A nanobody against the strands of a minor tail protein

How does a binder get a grip on a row of beta strands? The site we are looking at, on a minor tail protein, offers backbone groups that can hydrogen-bond, polar threonines, the charges of Glu35 and Arg70, and the greasy side chains of Phe34, Val36 and Val42. A nanobody has to accommodate that whole mixture with its three loops.

The target sequence is: MAEGWTKDPGAKLDYHFDWIRWLEAGESITTSTFEVTAGLTVENTENVATNTTVWLSGGQRGQAYTITNRVVTSAGRIDERSAILRVRDR

The starting nanobody is: QVQLQESGGGLVQAGGSLRLSCATSTHLYNLAAVAWFRQAPGKEREFVAVLRLLLDKTDYANSVKNRFTISRDNAKNTVYLQMNSLKPEDTAVYYCAAAQAVTVADNPESYNNWGQGTQVTVSS

Folding the sequences together gives this model.
Amino acid sequence: MAEGWTKDPGAKLDYHFDWIRWLEAGESITTSTFEVTAGLTVENTENVATNTTVWLSGGQRGQAYTITNRVVTSAGRIDERSAILRVRDR
Amino acid sequence: QVQLQESGGGLVQAGGSLRLSCATSTHLYNLAAVAWFRQAPGKEREFVAVLRLLLDKTDYANSVKNRFTISRDNAKNTVYLQMNSLKPEDTAVYYCAAAQAVTVADNPESYNNWGQGTQVTVSS
């Protein structure tokens, strides 16, 4: 599977980053931040246990957007991941 | 809640310089963006400059490009706005703003944390 997300233009959906394989035992996410390419709307964000979540709406059909998530952990570790979201039918 | 405190405003002659500071109550790695906006009497709050912390990129309003520089000091949890070649048109209350998620960085509605503002007055 390519590392990519999709949504319909009119959809508002949640997208997740799963950090469990990167986190150490007993380590938790304390802070999560997001950078999202202009054209999408960030509706909400959350982090629960080992996952971070961003809710996204908008975007133009046929366009791709980069979502970057940075986390800071209970152990002071910091890392970033990115995903590509393509807006298309289905 | 992130708290922001601006300082460094004041009265300056046209052509002069000021440096504004925005002290944050959190480490800058906990933020996606820190931006400066300004508001003159009777006008809407307008974008001045932004530091996009995940991208490590800066951007500026056209009216201040090449005169203003945004920078940071991570050790002090502080973002700066260096304002050179000041003009009377730059007179305004300058606000620091921060967000934990950002997409449209020049829109005030993208920011959920604001300072109280610092007055900058540029005389002819």
């Amino acid at each position: 599977m390519a590392e990519g997300w999709t949504k319909d233009p009119g959809a508002k959906l949640d997208y997740h980053f799963d950090w469990i394989r990167w986190l150490e035992a007993g380590e938790s996410i304390t802070t999560s931040t997001f950078e999202v390419t202009a054209g999408l709307t960030v509706e909400n964000t959350e982090n629960v246990a080992t996952n971070t979540t961003v809710w996204l709406s908008g975007g133009q059909r046929g366009q791709a957007y980069t979502i970057t998530n940075r986390v800071v952990t209970s152990a002071g570790r910091i890392d970033e991941r990115s995903a590509i979201l393509r807006v298309r039918d289905r | 809640q992130v708290q922001l405190q601006e300082s460094g405003g004041g009265l300056v002659q046209a052509g002069g310089s000021l440096r504004l500071s925005c002290a944050t109550s959190t480490h800058l790695y906990n933020l996606a963006a820190v931006a400066w906006f300004r508001q003159a009497p009777g006008k809407e709050r307008e974008f001045v400059a932004v530091l996009r912390l995940l991208l490590d990129k800066t951007d500026y309003a056209n009216s201040v490009k090449n005169r203003f520089t945004i920078s940071r000091d991570n050790a002090k949890n502080t973002v700066y706005l260096q304002m050179n070649s000041l003009k009377p048109e730059d007179t305004a209350v300058y606000y620091c703003a921060a967000a934990q998620a950002v997409t449209v960085a020049d829109n005030p509605e993208s920011y959920n944390n604001w300072g109280q503002g610092t007055q900058v007055t540029v005389s002819s």

Residues are numbered straight along each chain, without an antibody numbering scheme. All the structures and outcomes here come from computation, not measurement, and real binding may differ.

At the start, the binder's CDR1 loop lies against target Thr31, Arg70 and Ile78. In CDR2, binder Arg52 forms a salt bridge with target Glu35, and binder Leu54 lies across the strands. In CDR3, binder Gln100 and Val102 pair their backbone with that of target Phe34 and Val36. Each variant is made from the best design so far and compared with it.

1. We begin in the binder's CDR2, with Leu53 to Phe and Leu54 to Arg. Leu53 hydrogen-bonds through its backbone to target Arg70, while Leu54 rests on target Thr33, Phe34, Glu35, Thr68 and Arg70. The variant is expected to be a much weaker binder, and it cannot be placed reliably on the target. A positive charge beside Arg70 may be unwelcome, or the new ring may crowd the loop. We keep the starting design.

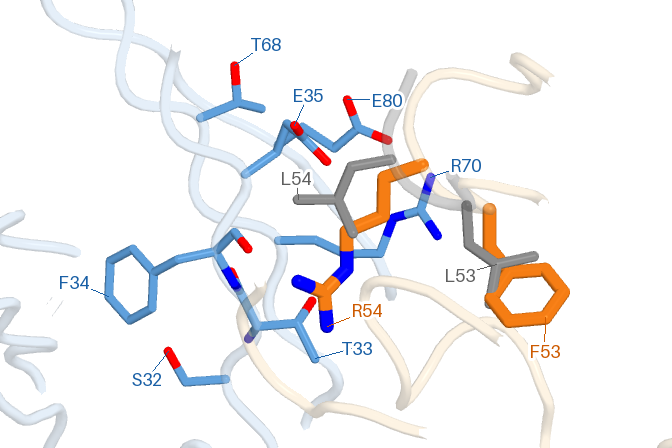
Leu53 to Phe and Leu54 to Arg, laid onto the earlier pose near target Thr33, Glu35, Thr68 and Arg70, with old side chains gray, new ones orange and target residues blue. Dashes in these pictures mark polar contacts in a single prediction; the text goes by what most predictions agree on, which may be fewer bonds.

2. Next come Leu31 to Ser in CDR1 and Val102 to Trp in CDR3. Leu31 only grazes target Thr33; Val102 makes its backbone bonds and leans on target Glu35. Predicted affinity is essentially unchanged, so neither edit is kept. Trp102 preserves those contacts, and the backbone of Ser31 bonds to target Arg70, with small shifts elsewhere in CDR3. Position 102 probably has room for a ring because it works largely through its backbone.

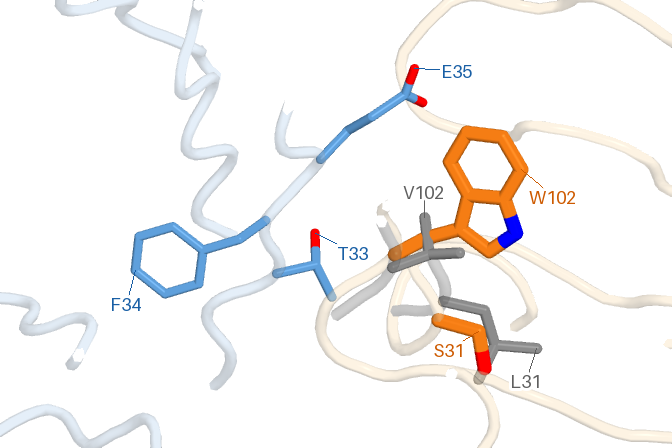
Val102 to Trp and Leu31 to Ser, with target Thr33, Phe34 and Glu35.

3. Now take Asn30 to Ile together with Val102 to Ile. Asn30 sits against target Thr31 and hydrogen-bonds to it, and Val102 pairs with the target strand. The result is a large predicted loss, with no trustworthy model of the complex. An isoleucine side chain cannot hydrogen-bond, which makes position 30 a suspect, though this pair cannot settle the matter.

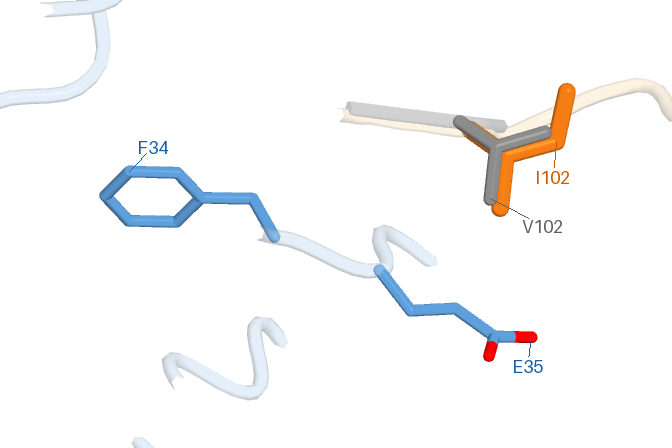
Val102 to Ile, with target Phe34 and Glu35.

4. This variant combines Leu54 to Ile and Ala101 to Ile. Leu54 covers the patch between target Thr33 and Arg70, whereas Ala101, in CDR3, just brushes target Phe34, Val42 and Thr45. The pair is expected to enhance affinity and becomes the best design so far. Ile54 covers the same residues, and Ile101 settles against Val42 and Thr45. Extra nonpolar burial plausibly outweighs the hydrogen bonds that binder Thr103 loses to the target backbone, although either edit could be responsible.

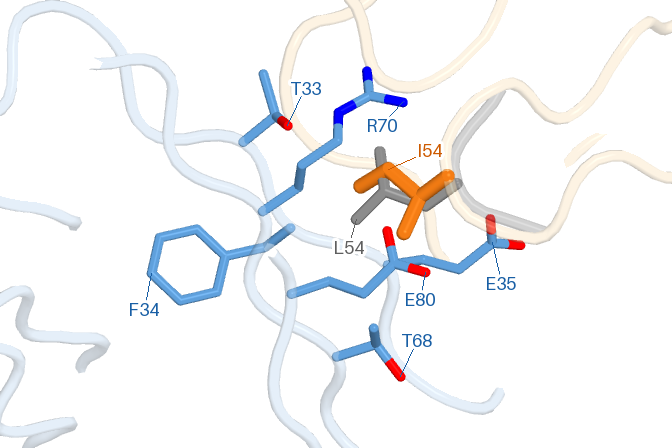
Leu54 to Ile, with target Thr33, Phe34, Glu35, Thr68 and Arg70.

5. What happens with Leu31 to Val and Ile54 to Ala? Leu31 lightly touches target Thr33 and Arg70, and Ile54 spans its broad patch. We get a variant expected to be a far weaker binder, with no dependable position on the target. Alanine probably leaves much of that patch uncovered, but Val31 may contribute too.

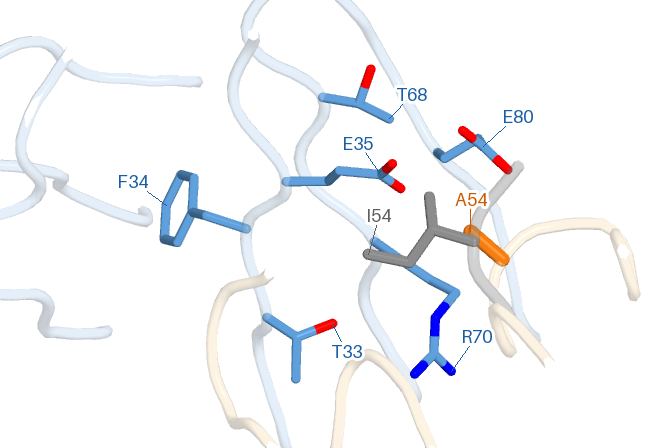
Ile54 to Ala, with target Thr33, Phe34, Glu35, Thr68 and Arg70.

6. Here is a single edit, Ile101 to Gly, at the residue lying against target Val42 and Thr45. It is expected to reduce affinity sharply, and the binding arrangement becomes uncertain. Glycine offers no side chain to bury, and it likely loosens the loop just where its neighbors must pair with the target's backbone.

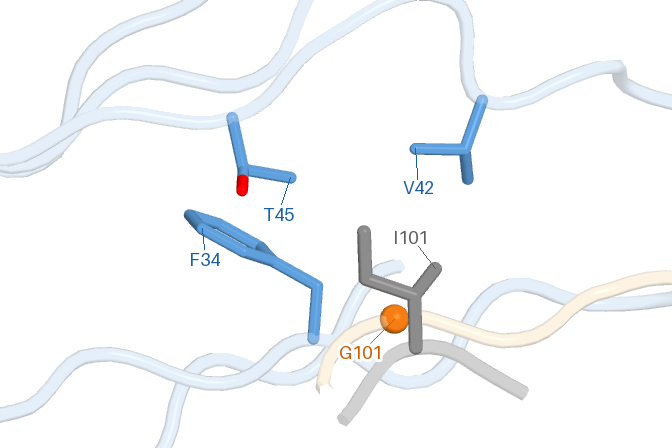
Ile101 to Gly, with target Phe34, Val42 and Thr45.

7. Back in CDR2, we have Ile54 to His, on the patch that includes target Thr33, Glu35 and Arg70. The predicted loss is large, and no credible placement emerges. This time position 54 changes alone. Taken with the arginine and alanine variants, it suggests a need for a medium-sized aliphatic group, which can lie on the threonine methyls and the carbon stems of the charged residues.

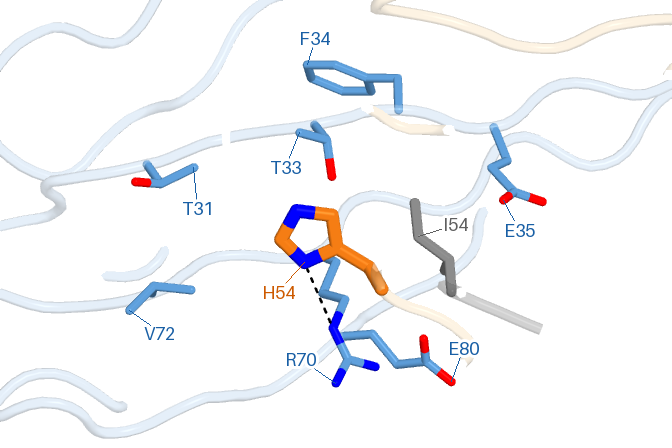
Ile54 to His, with target Thr33, Phe34, Glu35 and Arg70.

8. Two amides come next, Leu31 to Gln and Ile101 to Asn. Leu31 skims target Thr33 and Arg70, while Ile101 meets target Val42 and Thr45. Together the edits are expected to reduce affinity greatly. Gln31 bonds through its backbone to Arg70. Asn101 touches target Phe34 and Val42 and bonds to the Phe34 backbone, while binder Gln100 loses its own bond there. The amide may be disrupting the strand pairing in a greasy spot, though its effect is not isolated.

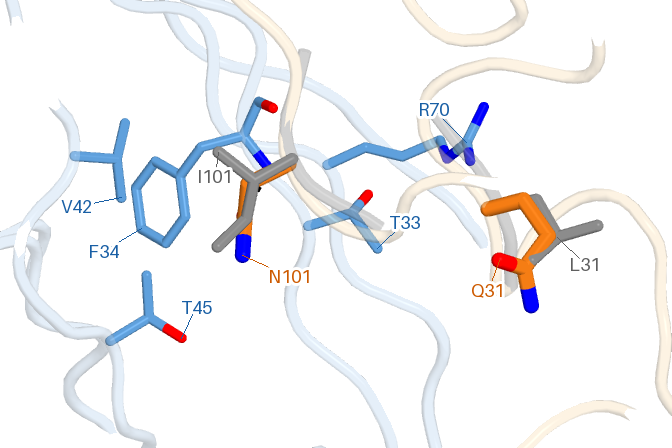
Ile101 to Asn and Leu31 to Gln, with target Thr33, Phe34, Val42, Thr45 and Arg70.

9. Within CDR3, consider Ile101 to Val and Thr103 to Trp. Ile101 contacts target Val42 and Thr45, and Thr103 rests on target Val36. This variant is expected to be a weaker binder. Val101 now lies against target Phe34 and Val42, and Trp103 reaches Val36 and Val42 while pairing its backbone with target Ala38. The added contacts do not explain the loss; perhaps the large ring strains the loop. Both edits are left behind.

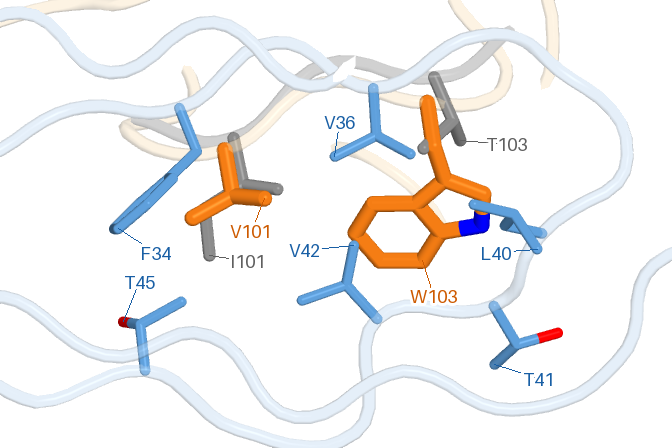
Thr103 to Trp and Ile101 to Val, with target Phe34, Val36, Leu40 and Val42.

10. We turn to Leu55 to Lys in CDR2, paired with Val102 to Ile. Both old side chains lean on target Glu35, and Val102 also makes its backbone bonds. The outcome is a predicted gain, and both edits enter the best design so far. Lys55 lies along target Thr68 and hydrogen-bonds to it, Ile102 keeps the valine's contacts, and binder Ile101 now touches target Phe34. Lysine's polar tip may suit this spot, but the credit is shared. Since Ile102 is tolerated here, Ile30 looks the likelier problem in variant 3.

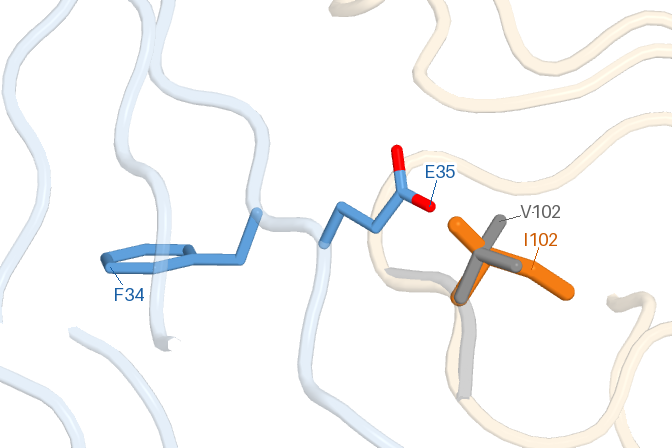
Val102 to Ile, with target Phe34 and Glu35.

11. Now we have Thr103 to Tyr alone, replacing the side chain that sits on target Val36. Affinity is expected to fall steeply. Tyr103 still touches Val36, so the contacts offer no explanation. As with tryptophan, an aromatic ring may fit this part of the loop less well than a compact threonine.

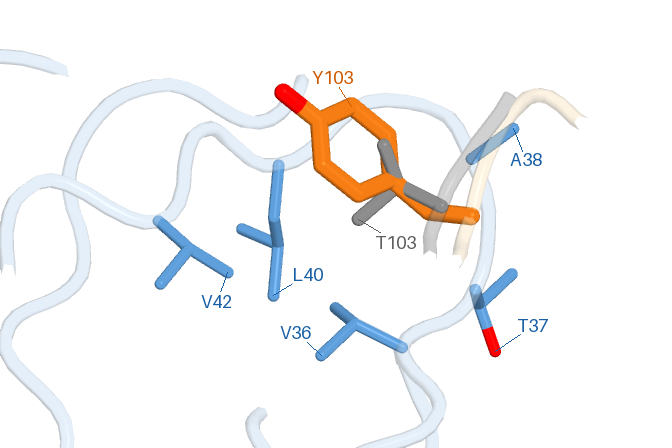
Thr103 to Tyr, with target Val36, Ala38, Leu40 and Val42.

12. In CDR1, the edit is Asn30 to His, at the residue that touches and hydrogen-bonds to target Thr31. This is a predicted loss. His30 keeps both interactions, so the cause is not evident. Remembering the isoleucine variant, we might infer that the size and geometry of the small amide matter as well as its polarity.

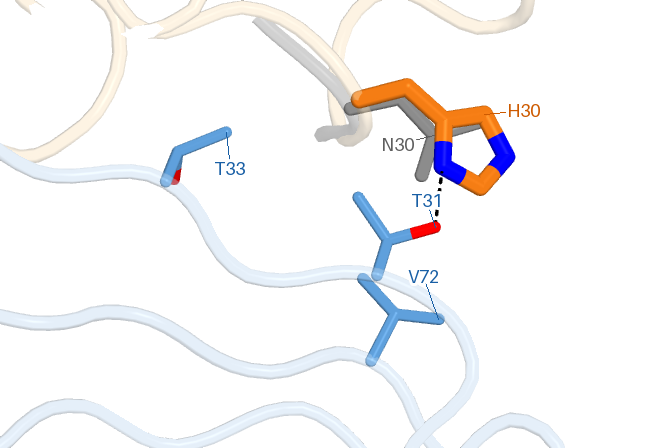
Asn30 to His, with target Thr31, Thr33 and Val72.

13. Ile101 to Leu exchanges one isomer for another against target Phe34, Val42 and Thr45. The change is expected to reduce affinity. Leu101 holds on to Phe34 and Val42 but no longer reaches Thr45. Shape may be what counts, since isoleucine branches at the beta carbon, which favors an extended backbone, and leucine branches farther out.

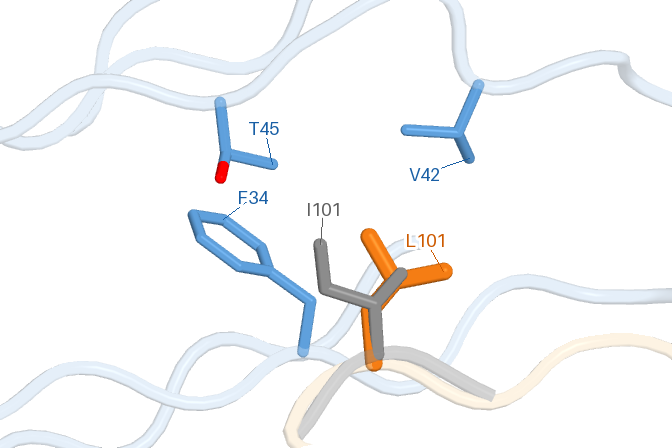
Ile101 to Leu, with target Phe34, Val42 and Thr45.

14. This variant joins Tyr29 to Val in CDR1 with Thr103 to Tyr. Tyr29 rests on target Ile78 and bonds through its backbone to target Arg70; Thr103 touches target Val36. A much weaker binder is expected. Val29 keeps those contacts and adds target Val72, while Tyr103 extends to target Val42. Tyr103 was costly alone, so it could account for this result, and we learn little about Val29.

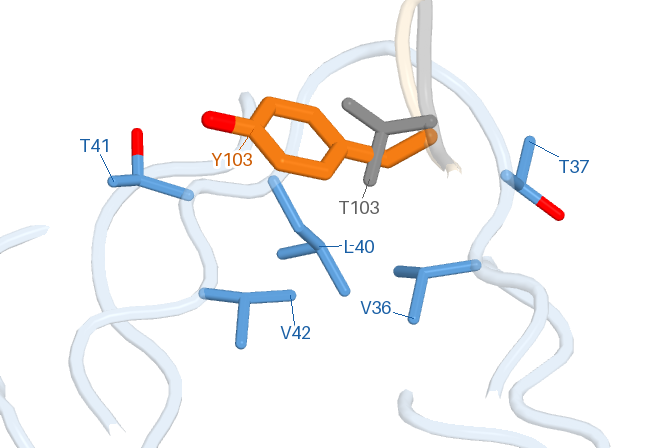
Thr103 to Tyr, with target Val36, Leu40 and Val42.

15. Next, Thr58 to Ser accompanies Thr103 to Tyr. Thr58, in CDR2, has no consistent contact with the target, and Thr103 lies on target Val36. The prediction is a large loss. Ser58 makes no lasting contact either, and Tyr103 touches target Val36 and Val42. The tyrosine is the more probable cause.

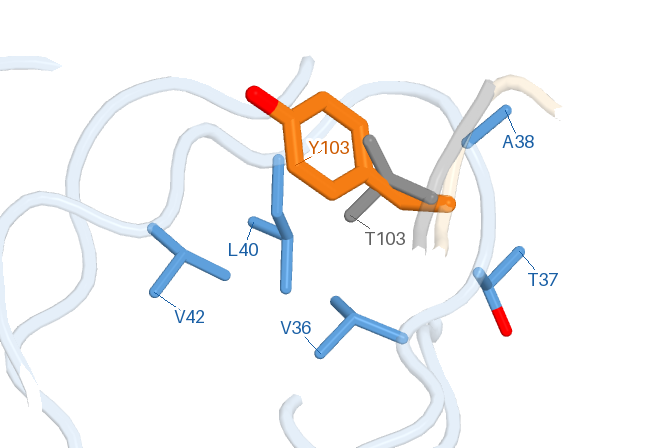
Thr103 to Tyr, with target Val36, Ala38, Leu40 and Val42.

16. Ile101 to Val, on its own, trims a carbon from the side chain facing target Phe34, Val42 and Thr45. The variant is expected to be a stronger binder and becomes the best design so far. Val101 keeps Phe34 and Val42 and gives up Thr45, so that contact seems dispensable and is unlikely to explain leucine's result. A compact, beta-branched group probably fits best. This also points toward Trp103 as the liability in variant 9, although the background there was different.

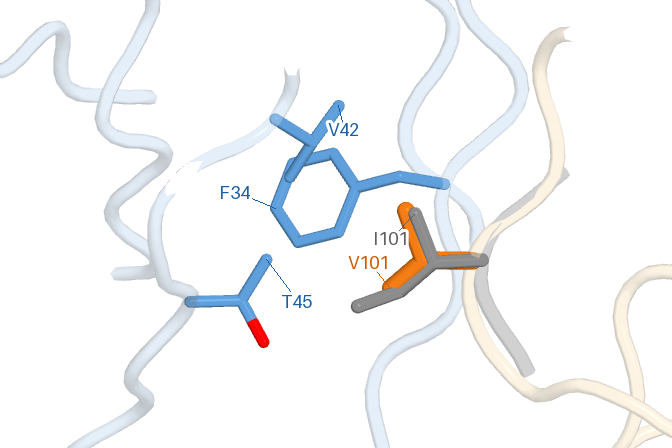
Ile101 to Val, with target Phe34, Val42 and Thr45.

17. With Val101 in place, we take Tyr29 to Val and Thr103 to Tyr. Tyr29 contacts target Arg70 and Ile78, and Thr103 contacts target Val36. The pair is expected to reduce affinity severely, and neither edit is kept. Val29 adds target Val72 and Tyr103 adds target Val42, while binder Arg52 lies less closely against target Glu35. The smaller residue at 101 apparently does not make tyrosine acceptable at 103.

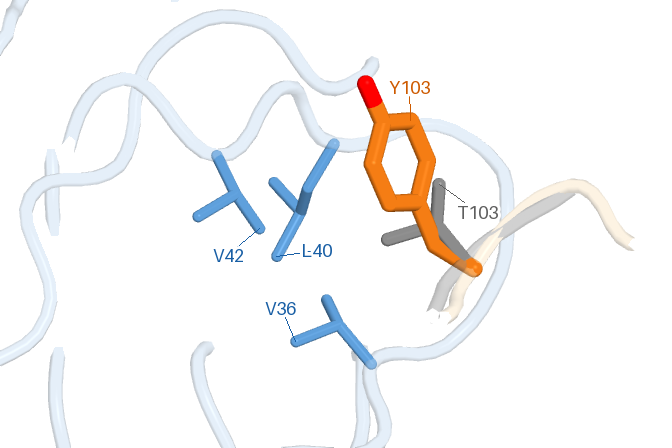
Thr103 to Tyr, with target Val36, Leu40 and Val42.

That leaves variant 16 as the best overall. Relative to the start it carries Leu54 to Ile, Leu55 to Lys, Ala101 to Val and Val102 to Ile. It is expected to be a much stronger binder than the starting nanobody, though confidence in its modelled interface is only moderate.

The final sequence is: QVQLQESGGGLVQAGGSLRLSCATSTHLYNLAAVAWFRQAPGKEREFVAVLRLIKDKTDYANSVKNRFTISRDNAKNTVYLQMNSLKPEDTAVYYCAAAQVITVADNPESYNNWGQGTQVTVSS

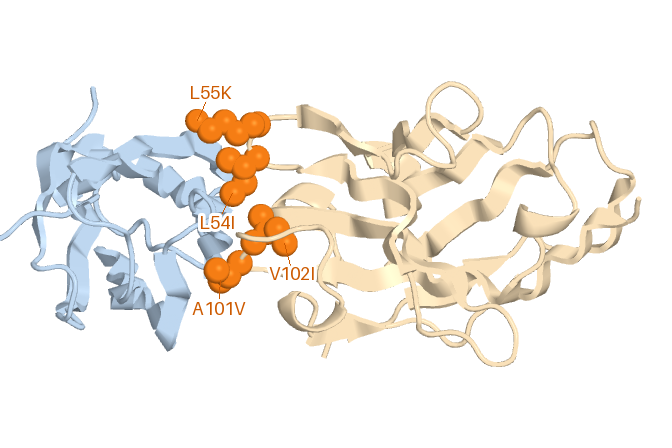
The whole final complex, with the target pale blue, the binder pale orange and the side chains that differ from the start as orange spheres.

So what does this target want? The predictions favor a CDR3 that pairs its backbone with target Phe34 and Val36 through binder positions 100 and 102. Between them, position 101 does best with a compact, beta-branched hydrophobe against target Phe34 and Val42, with valine ahead of isoleucine and isoleucine ahead of leucine. Position 102 appears more forgiving, while 103 is best left as threonine against target Val36.

In CDR2, the predictions favor isoleucine or leucine at 54, flanked by the salt bridge from binder Arg52 to target Glu35 and by binder Lys55 at target Thr68, although that lysine was never tested alone. In CDR1, they favor Asn30 at target Thr31. They argue against glycine at 101, histidine at 30 or 54, and tyrosine at 103. Less firmly, because these came in pairs, they argue against arginine or alanine at 54, isoleucine at 30, asparagine at 101 and tryptophan at 103. On this surface, a side chain that fits and preserves the strand pairing is predicted to serve better than one that simply touches more.